# Editing a nanobody against a CGCGG family RiPP protein

An aspartate stands out at this site. It is an acidic side chain on a helix, with nonpolar leucine and valine neighbors and a histidine beside it. A binder must answer its charge and cover the greasy surface around it. The target is a CGCGG family rSAM-modified RiPP protein, a class of peptide made on the ribosome and then altered by radical SAM enzymes.

Target sequence: MSDTDTHDQTAEPITDEIHDNSWSANLEKPQYADDAELAVRDALVAIDHTTAGNHVNLVTHGDLGHPEEFLYDAIEREYGLDPEYVEQCGCGGHVTRVQVA

Starting nanobody: QVQLQESGGGLVQPGGSLRLSCAASGSTSSISTMGWYRQVPGKERELVATILNAGYTSFADSARGRFTISRGNAKNTVYLQMNNLKPEDTAVYYCWSRLRFHPEVHTWGQGTQVTVSS

Predicted structure:
């Protein structure tokens, strides 16, 4: 299980630009399918790059299960924000909306 | 306000190592992310590594596998361990931070010179 120790060094962040608009972050890419820690990292990166007054929709890979099981506590702990479950899309992914302050 | 103070730069031979330190002070509870950029004279600053308050890290391709980033016990200090240094790593290294909810607001340290030369 050595691969689980390297999530910090295996992938580029989901974004490196500031999002001055509401947007959607694609956490359904193959690298997320079996790596909840990477999905959490990039969800936090997405929120961190979203300006106050905007929201980000976090679309997580269906194979990770419902995002409340692995993601919501981290968002609440690190940002004090309340994630809102929106829907499971036709692609199988789960959509969570995070309103940034 | 947040203030950042770097240390640990210097002259090192190719293949050598250096450890940079950055101490944050002031309104540190408002910081969401810290990290390091570097700048070669006449070029734009480029990202080297970041660490989120939660401890997750990211690296630019040029640093991946050679550099590590970590926090000190109190979370107000961030370290950049640079191994297997190459001449192209020569630059001024800047500690950097971003505010929670205001990612457009950046704080920069004064910079510390790293020179890799035989």
């Amino acid at each position: 299980m050595s691969d689980t120790d390297t999530h910090d060094q295996t992938a580029e962040p989901i974004t490196d630009e500031i999002h001055d608009n509401s947007w959607s972050a694609n956490l359904e890419k193959p690298q997320y399918a079996d790596d909840a820690e990477l999905a959490v990292r990039d969800a936090l990166v997405a929120i961190d790059h979203t300006t106050a007054g905007n929201h980000v929709n976090l679309v997580t890979h269906g194979d990770l299960g419902h995002p409340e099981e692995f993601l919501y506590d981290a968002i609440e702990r690190e940002y004090g924000l309340d994630p809102e479950y929106v829907e499971q899309c036709g692609c199988g992914g789960h959509v969570t909306r995070v309103q940034v302050a | 306000q947040v203030q950042l103070q770097e240390s640990g730069g210097g002259l090192v031979q190719p293949g050598g190592s250096l450890r940079l330190s950055c101490a944050a002070s002031g309104s540190t509870s408002s910081i969401s992310t810290m990290g390091w950029y570097r700048q070669v004279p006449g070029k734009e600053r480029e990202l080297v590594a970041t660490i989120l308050n939660a401890g997750y890290t990211s690296f630019a391709d040029s640093a991946r596998g050679r550099f590590t980033i970590s926090r000190g016990n109190a979370k107000n200090t961030v370290y950049l361990q640079m191994n297997n240094l190459k001449p192209e790593d020569t630059a001024v290294y800047y500690c950097w931070s971003r505010l929670r909810f205001h990612p457009e607001v950046h704080t920069w340290g004064q910079g510390t010179q790293v020179t890799v030369s035989s």

Numbering runs sequentially along each chain, not by an antibody scheme. The aspartate is the target's Asp48, and its neighbors are Leu44, Val45 and His49.

In the starting model, the binder's Ser32 and Thr33 (CDR1) hydrogen-bond to Asp48, and Arg98 (CDR3) forms a salt bridge with it. In CDR2, Leu52 covers Leu44 and Val45, while Tyr56 lies across His7, Glu37, Val40, Arg41 and Leu44. In CDR3, Phe101 and Pro103 fill nonpolar ground further along.

Every structure and outcome here is computed by a structure prediction model, and none has been tested at the bench. Each mutant is compared with the template, the best design so far, which changes only when a mutant is predicted to surpass it.

## N53G/A54Y

When N53G/A54Y is modeled, the complex with the target is predicted to be destabilized. Both edits sit in CDR2. Asn53 hydrogen-bonds to the target's Glu78, and Gly53 has no side chain to do so. Tyr54 gains packing on Arg77 and a backbone hydrogen bond to Glu78, but Leu52 loses its packing on Leu44 and Val45, and Thr57 its backbone bond to Arg41. The likely cost is this lost nonpolar cover, though the pair cannot be separated. The template stays.

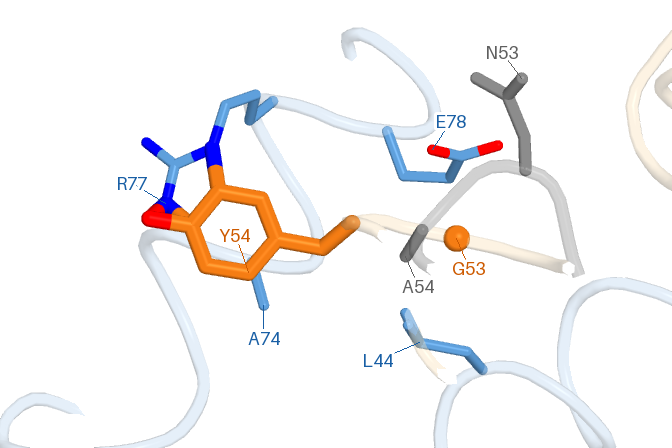
N53G and A54Y near target residues Leu44, Ala74, Arg77 and Glu78, with the old side chains gray, the new ones orange and the target's residues blue. Dashes in these pictures mark polar contacts in a single prediction; the text counts only contacts that most of the models share.

## F101V/P103A

Provided F101V/P103A is present, the binder's hold on the target is predicted to loosen greatly. In the template, Phe101 packs on the target's Tyr79, Leu81, Val100 and Ala101, and Pro103 on Ile18, His49, Thr50 and Thr51. The mutant's own contacts cannot be read with confidence. Both replacements are smaller, so they probably cover less nonpolar surface. The template is unchanged.

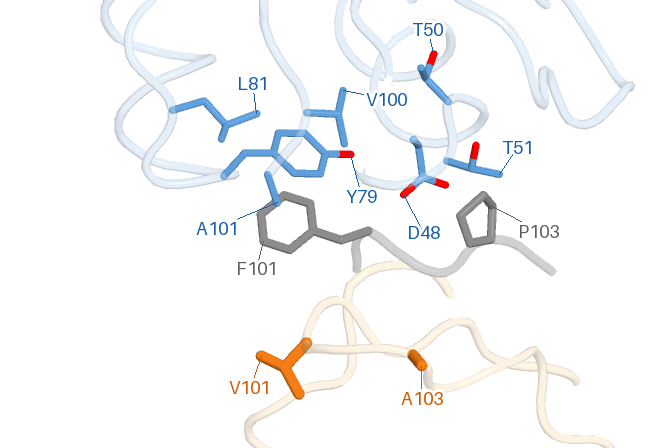
F101V and P103A, with the mutant laid onto the earlier pose, near target residues Asp48, Thr50, Thr51, Tyr79, Leu81, Val100 and Ala101.

## T33R

Given T33R, the mutant is expected to fall far short of the template in binding the target. Thr33, in CDR1, is a small side chain that hydrogen-bonds to Asp48. Arginine's positive charge ought to suit that aspartate, so its much greater size is the likelier problem. The model settles on no reliable placement that would show this directly. The template stands.

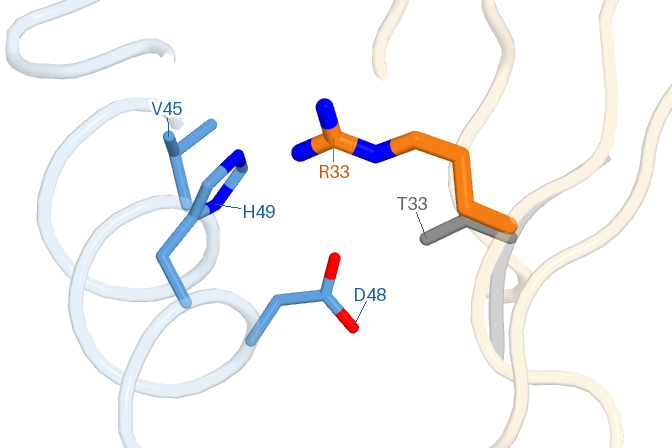
T33R near target residues Val45, Asp48 and His49.

## S32W/Y56V

Introduced into the binder, S32W/Y56V gives a predicted affinity that is badly compromised. Ser32 hydrogen-bonds to Asp48, a role that bulky, mostly nonpolar tryptophan is poorly suited to fill. Tyr56 spreads over five target residues, and valine has neither its ring nor its hydroxyl. The loss probably reflects missing polar and aromatic contact, but the new contacts are unresolved and the edits come together. The template is kept.

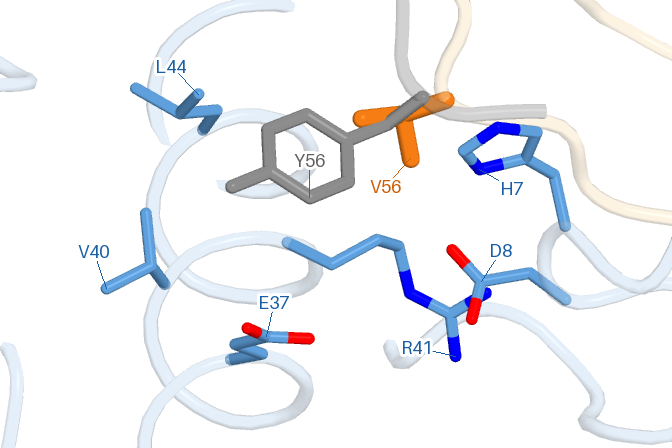
Y56V near target residues His7, Asp8, Glu37, Val40, Arg41 and Leu44.

## R98K/R100K

Probably, R98K/R100K leaves the binder with a tighter predicted grip on the target. Both edits lie in CDR3 and keep the positive charge. Lys98 retains the salt bridge with Asp48 and the hydrogen bond to His49, giving up only the packing on His49. Lys100 still bonds to the backbone of Glu78 and packs on Tyr79. The conserved charge probably explains why little is lost, but the contacts do not explain the gain. Both lysines join the template.

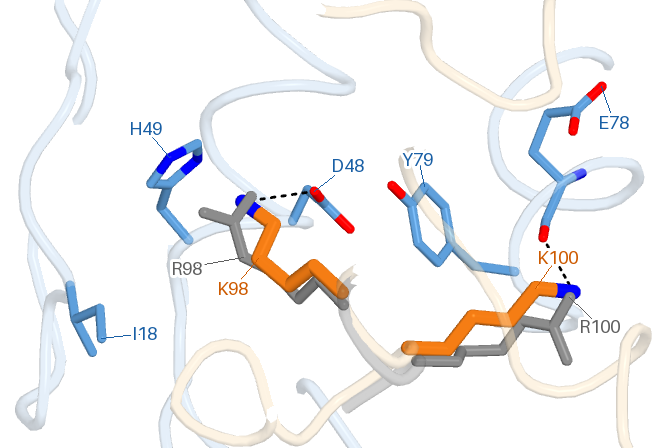
R98K and R100K near target residues Ile18, Asp48, His49, Glu78 and Tyr79.

## Y56F/E104I

The Y56F/E104I mutant is predicted to bind much less strongly. In the new template, Tyr56 also reaches the target's Gln9. Phenylalanine keeps the ring and drops the hydroxyl, which may matter on a surface this polar. Glu104, in CDR3, only grazes Ile18 and Thr51, so its contacts give little reason for a large loss. The mutant's pose is too uncertain to divide the blame, and the template remains.

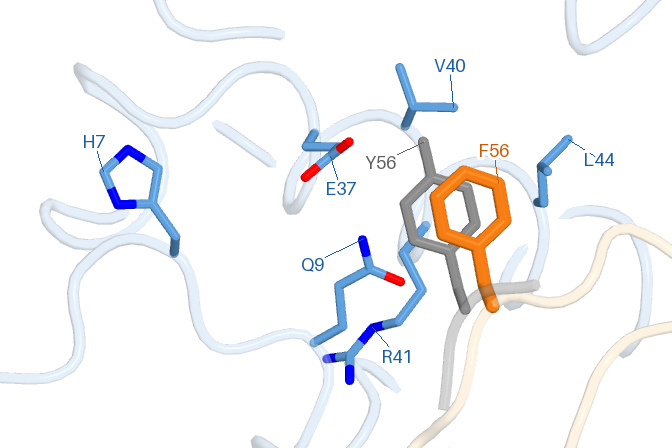
Y56F near target residues His7, Gln9, Glu37, Val40, Arg41 and Leu44.

## L52F

When L52F is modeled, the complex is predicted to be destabilized, though not drastically. Leu52 packs on the target's Leu44 and Val45, whereas Phe52 packs on Val45 and Asp48, and the whole pose shifts. Thr33 loses its hydrogen bond to Asp48, Ala54 its packing on Glu78, and Gly55 its backbone bond to His7. The larger ring probably does not fit without disturbing its neighbors. The template holds its place.

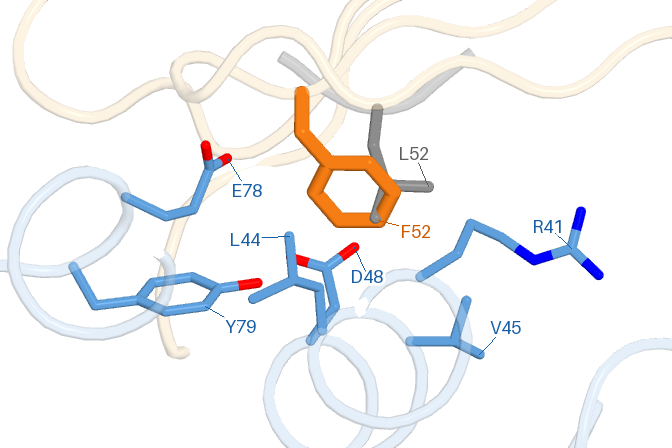
L52F near target residues Arg41, Leu44, Val45, Asp48, Glu78 and Tyr79.

## T33R on the lysine template

Provided T33R is present, now alongside Lys98 and Lys100, the binder's hold on the target is again predicted to loosen greatly. Thr33 makes the same hydrogen bond to Asp48 as before, and the arginine again has no dependable pose. The two lysines do not rescue the edit, which fits the idea that size is the obstacle. The template is not replaced.

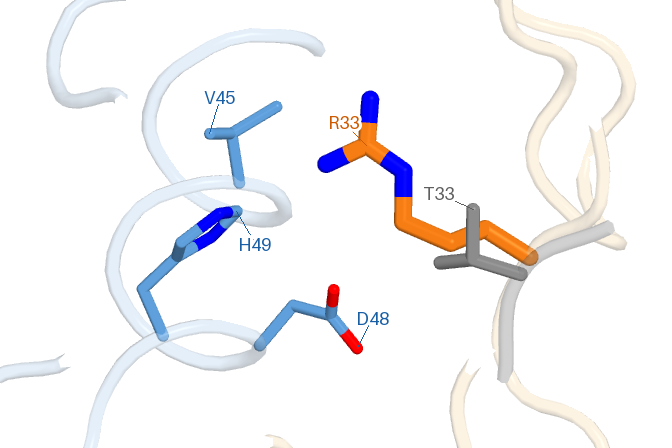
T33R, on the template with Lys98 and Lys100, near target residues Val45, Asp48 and His49.

## P103W

Given P103W, the mutant is expected to fall far short of the template in binding the target. Pro103 packs compactly on Ile18, His49, Thr50 and Thr51. Tryptophan is nonpolar too, so its bulk is the probable fault, although its contacts are not reliably modeled. The proline stays.

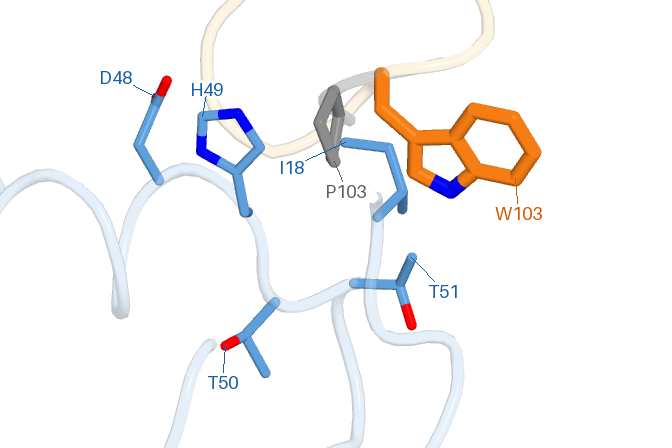
P103W near target residues Ile18, Asp48, His49, Thr50 and Thr51.

## Y56K/T57Q

Introduced into the binder, Y56K/T57Q gives a predicted affinity that is severely compromised. Tyr56 packs broadly, and Thr57 bonds through its backbone to His7 and Arg41 and through its side chain to the backbone of Gln9. Lysine lacks the aromatic ring and brings a positive charge near the target's Arg41, a plausible cause of the loss. No trustworthy pose shows either new side chain at work, nor which edit costs more. The template carries on.

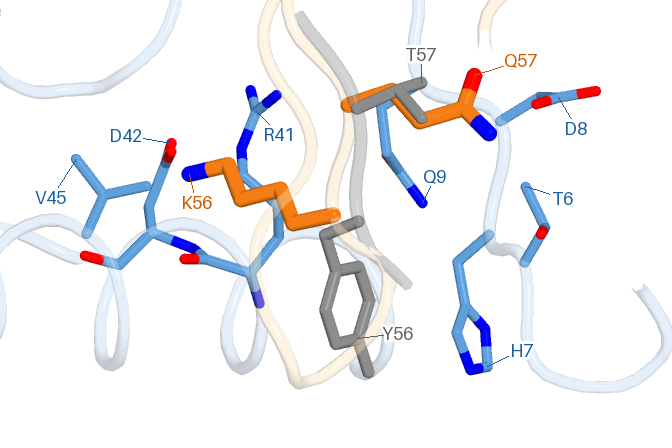
Y56K and T57Q, with the mutant laid onto the earlier pose, near target residues Thr6, His7, Asp8, Gln9, Arg41, Asp42 and Val45.

## I51S/Y56W

Probably, I51S/Y56W leaves the binder with a far looser predicted grip on the target. Ile51, in CDR2, scarcely meets the target's Thr6, and Ser51 makes no lasting contact. Trp56 keeps Glu37, Val40 and Arg41 but gives up His7, Gln9 and Leu44. Leu52 also loses Val45, and Thr57 its bonds to Gln9 and Arg41. Tryptophan is aromatic but larger than tyrosine and lacks its hydroxyl, so it is probably a poor substitute. The template is retained.

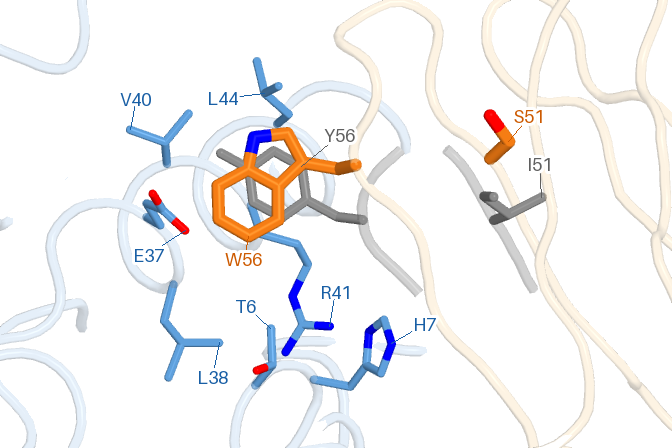
Y56W and I51S near target residues Thr6, His7, Glu37, Leu38, Val40, Arg41 and Leu44.

## E104V

The E104V mutant is predicted to bind much less strongly. Here the edit is alone, yet Glu104 makes only marginal contact with the target's Ile18 and Thr51. Valine removes a negative charge, which may matter in some way the contacts do not reveal, and its own placement is unclear. The glutamate remains in the template.

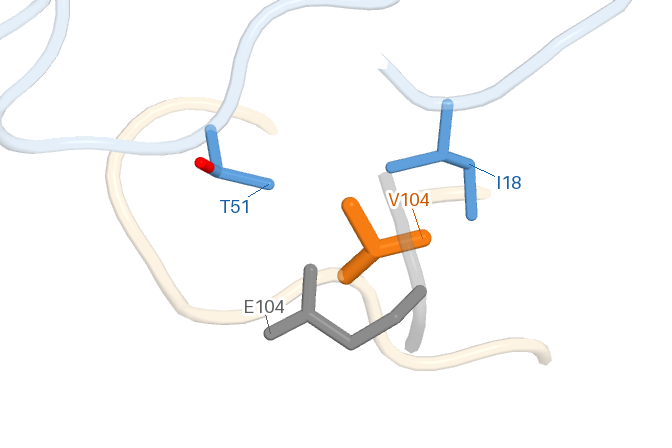
E104V, with the mutant laid onto the earlier pose, near target residues Ile18 and Thr51.

## N53Y/P103K

When N53Y/P103K is modeled, the complex is predicted to be strongly destabilized. Tyr53 touches Glu78 as lightly as Asn53 did. Lys103 forms a salt bridge with the target's Asp20 and packs on it and Thr51, but Pro103's contacts with Ile18, His49 and Thr50 go. Phe101 gains Ile47 and a backbone bond to Asp48 while losing Leu81 and Ala101, and Arg64 loses its bond to the backbone of Thr10. The new charge pair probably does not repay the lost nonpolar packing. The template is untouched.

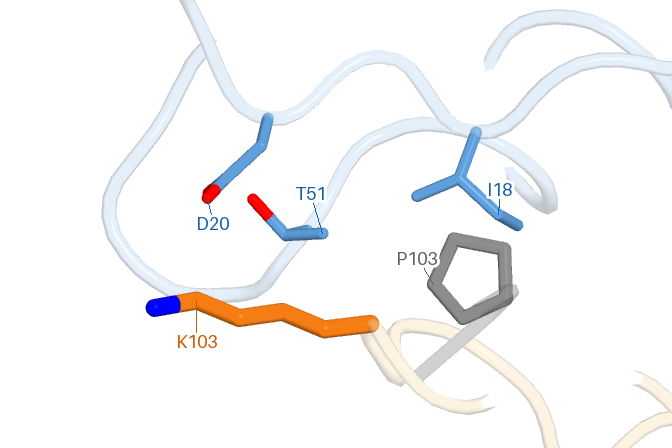
P103K, with the old binder laid onto the new pose, near target residues Ile18, Asp20 and Thr51.

## S32N/F101S

Provided S32N/F101S is present, the binder's hold on the target is predicted to loosen greatly. Asn32 is polar, like the serine that bonds to Asp48, but somewhat larger. Ser101 is small and polar where Phe101 packs on Tyr79, Leu81, Val100 and Ala101, so lost nonpolar cover is a likely contributor. The pose is too doubtful to apportion the loss. The template persists.

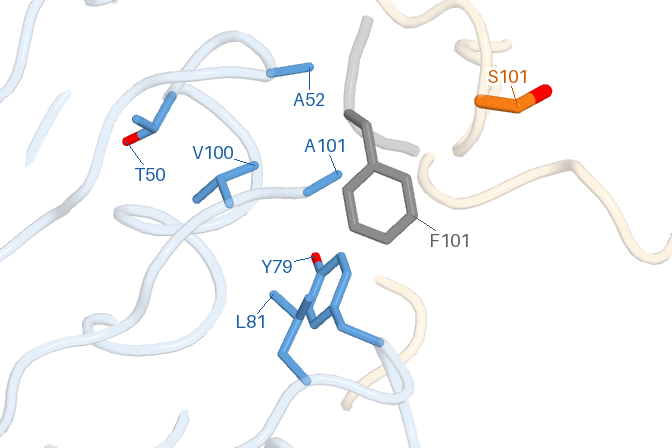
F101S, with the mutant laid onto the earlier pose, near target residues Thr50, Ala52, Tyr79, Leu81, Val100 and Ala101.

## L52Y

Given L52Y, the mutant is expected to fall far short of the template in binding the target. Leu52 rests on Leu44 and Val45, both nonpolar. Tyrosine adds bulk and a polar hydroxyl there, a probable mismatch, though its final position is not confidently predicted. Leucine stays in the template.

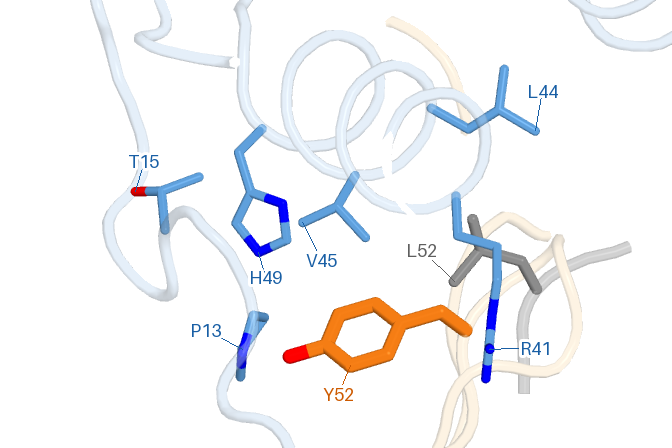
L52Y near target residues Pro13, Thr15, Arg41, Leu44, Val45 and His49.

## S58V/K98N

Introduced into the binder, S58V/K98N gives a predicted affinity that is improved. Val58, in CDR2, keeps the packing on the target's Pro13 but loses serine's hydrogen bond to Arg41. Asn98 exchanges lysine's salt bridge with Asp48 for a hydrogen bond and drops the one to His49. Pro103 gains Asp48, while Gly55 and Thr57 lose their bonds to His7, and Thr57 its bond to Gln9. Nonpolar valine may suit Pro13 better, but the contact changes as a whole do not account for the gain, and neither edit is isolated. Both enter the template.

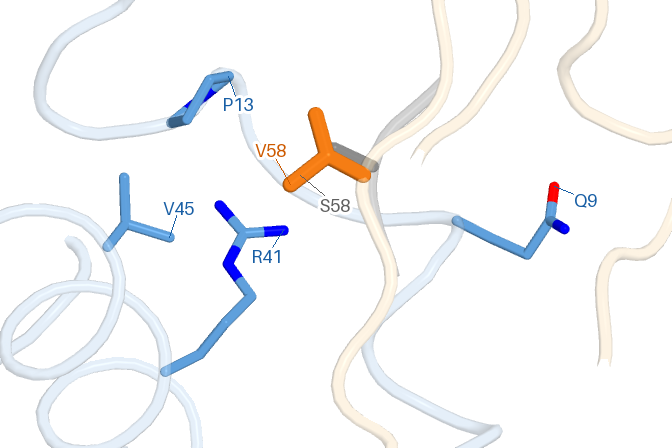
S58V near target residues Gln9, Pro13, Arg41 and Val45.

## E104Q

Probably, E104Q leaves the binder with a far weaker predicted hold on the target. Gln104 actually gains packing, on the target's Ala52 and Val100, but the pose shifts. Ser32 moves its hydrogen bond from Asp48 to Glu78, Tyr37 gains one to His49, and Leu47 a backbone one with Asp16. Thr57 loses its backbone bond to Arg41, and Phe101 its backbone pairing with Ala52. Glutamine is close to glutamate in size, so the missing negative charge is the likelier cause, though its role is not visible. The template endures.

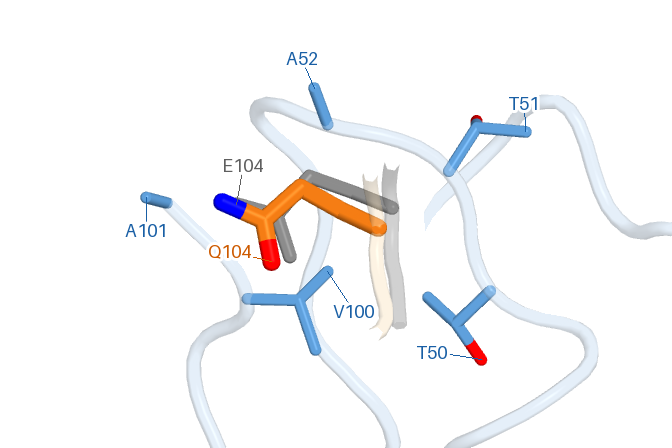
E104Q, with the old binder laid onto the new pose, near target residues Thr50, Thr51, Ala52, Val100 and Ala101.

## L52F on the Val58/Asn98 template

The L52F mutant, now built with Val58 and Asn98, is predicted to bind more strongly than the template. The pose shifts again, but Phe52 now packs on the target's Pro13, Asp16, Val45 and His49. Tyr56 gains Ala11, Glu12 and Pro13 and loses its hydrogen bond to Glu37, while Ser32 and Thr33 lose theirs to Asp48. The large nonpolar ring probably pays off because this pose gives it more surface to cover. Phe52 joins the template.

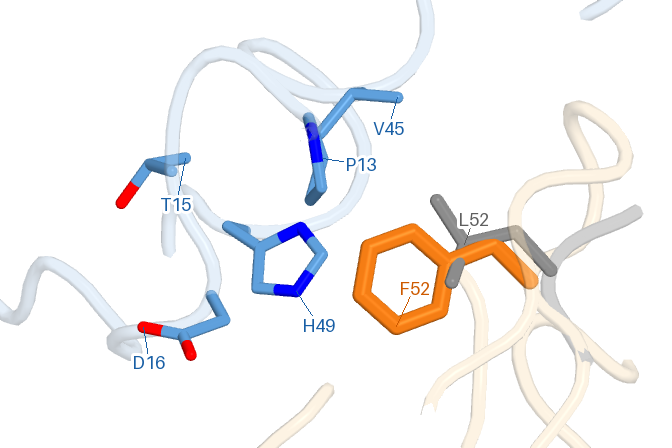
L52F, with the old binder laid onto the new pose, near target residues Pro13, Thr15, Asp16, Val45 and His49.

## The final design

This last mutant is the overall best, and it is predicted to bind far more strongly than the starting nanobody. It carries L52F/S58V/R98N/R100K.

Final design: QVQLQESGGGLVQPGGSLRLSCAASGSTSSISTMGWYRQVPGKERELVATIFNAGYTVFADSARGRFTISRGNAKNTVYLQMNNLKPEDTAVYYCWSNLKFHPEVHTWGQGTQVTVSS

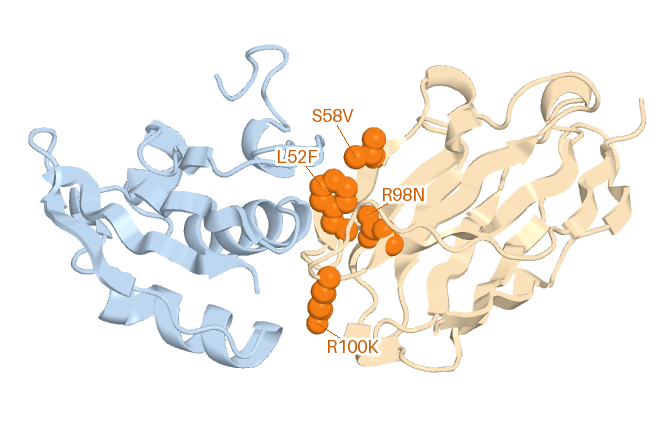
The whole final complex, with the target pale blue, the binder pale orange and the side chains that differ from the start shown as orange spheres.

## What this target wants from a binder

The predictions favor a binder whose CDR2 and CDR3 share the work. At position 52 they favor a large nonpolar ring, but only in the final setting: the same phenylalanine loses on the earlier template, where tyrosine does worse still. Position 56 wants tyrosine, which in the final model packs from Ala11 to Val45 and hydrogen-bonds to Asp42. Phenylalanine, tryptophan, valine and lysine all accompany large predicted losses there, though always with a second edit.

In CDR3, position 101 favors phenylalanine against Tyr79, Leu81, Val100 and Ala101; the smaller valine and serine fare badly, each in a pair. Position 103 favors compact proline. Tryptophan does poorly there alone, and alanine and lysine do so in pairs. Lysine serves well at position 100, where the final model pairs it with the target's Glu78.

Asp48 invites polar partners, but not only charged ones. Asn98 arrives with a predicted gain shared with Val58, and in the final model Asn53 hydrogen-bonds to both Asp48 and Glu78. Glycine and tyrosine at position 53 both appear in losing pairs.

Some things are best avoided. Arginine at position 33 is predicted to be costly on two templates, despite its apparently suitable charge. Replacing Glu104 is costly with valine or glutamine alone, and isoleucine fares badly in a pair, even though the glutamate hardly meets the target. The broader lesson is to judge a side chain by the whole pose it produces: a new salt bridge or added packing can still accompany a weaker predicted complex.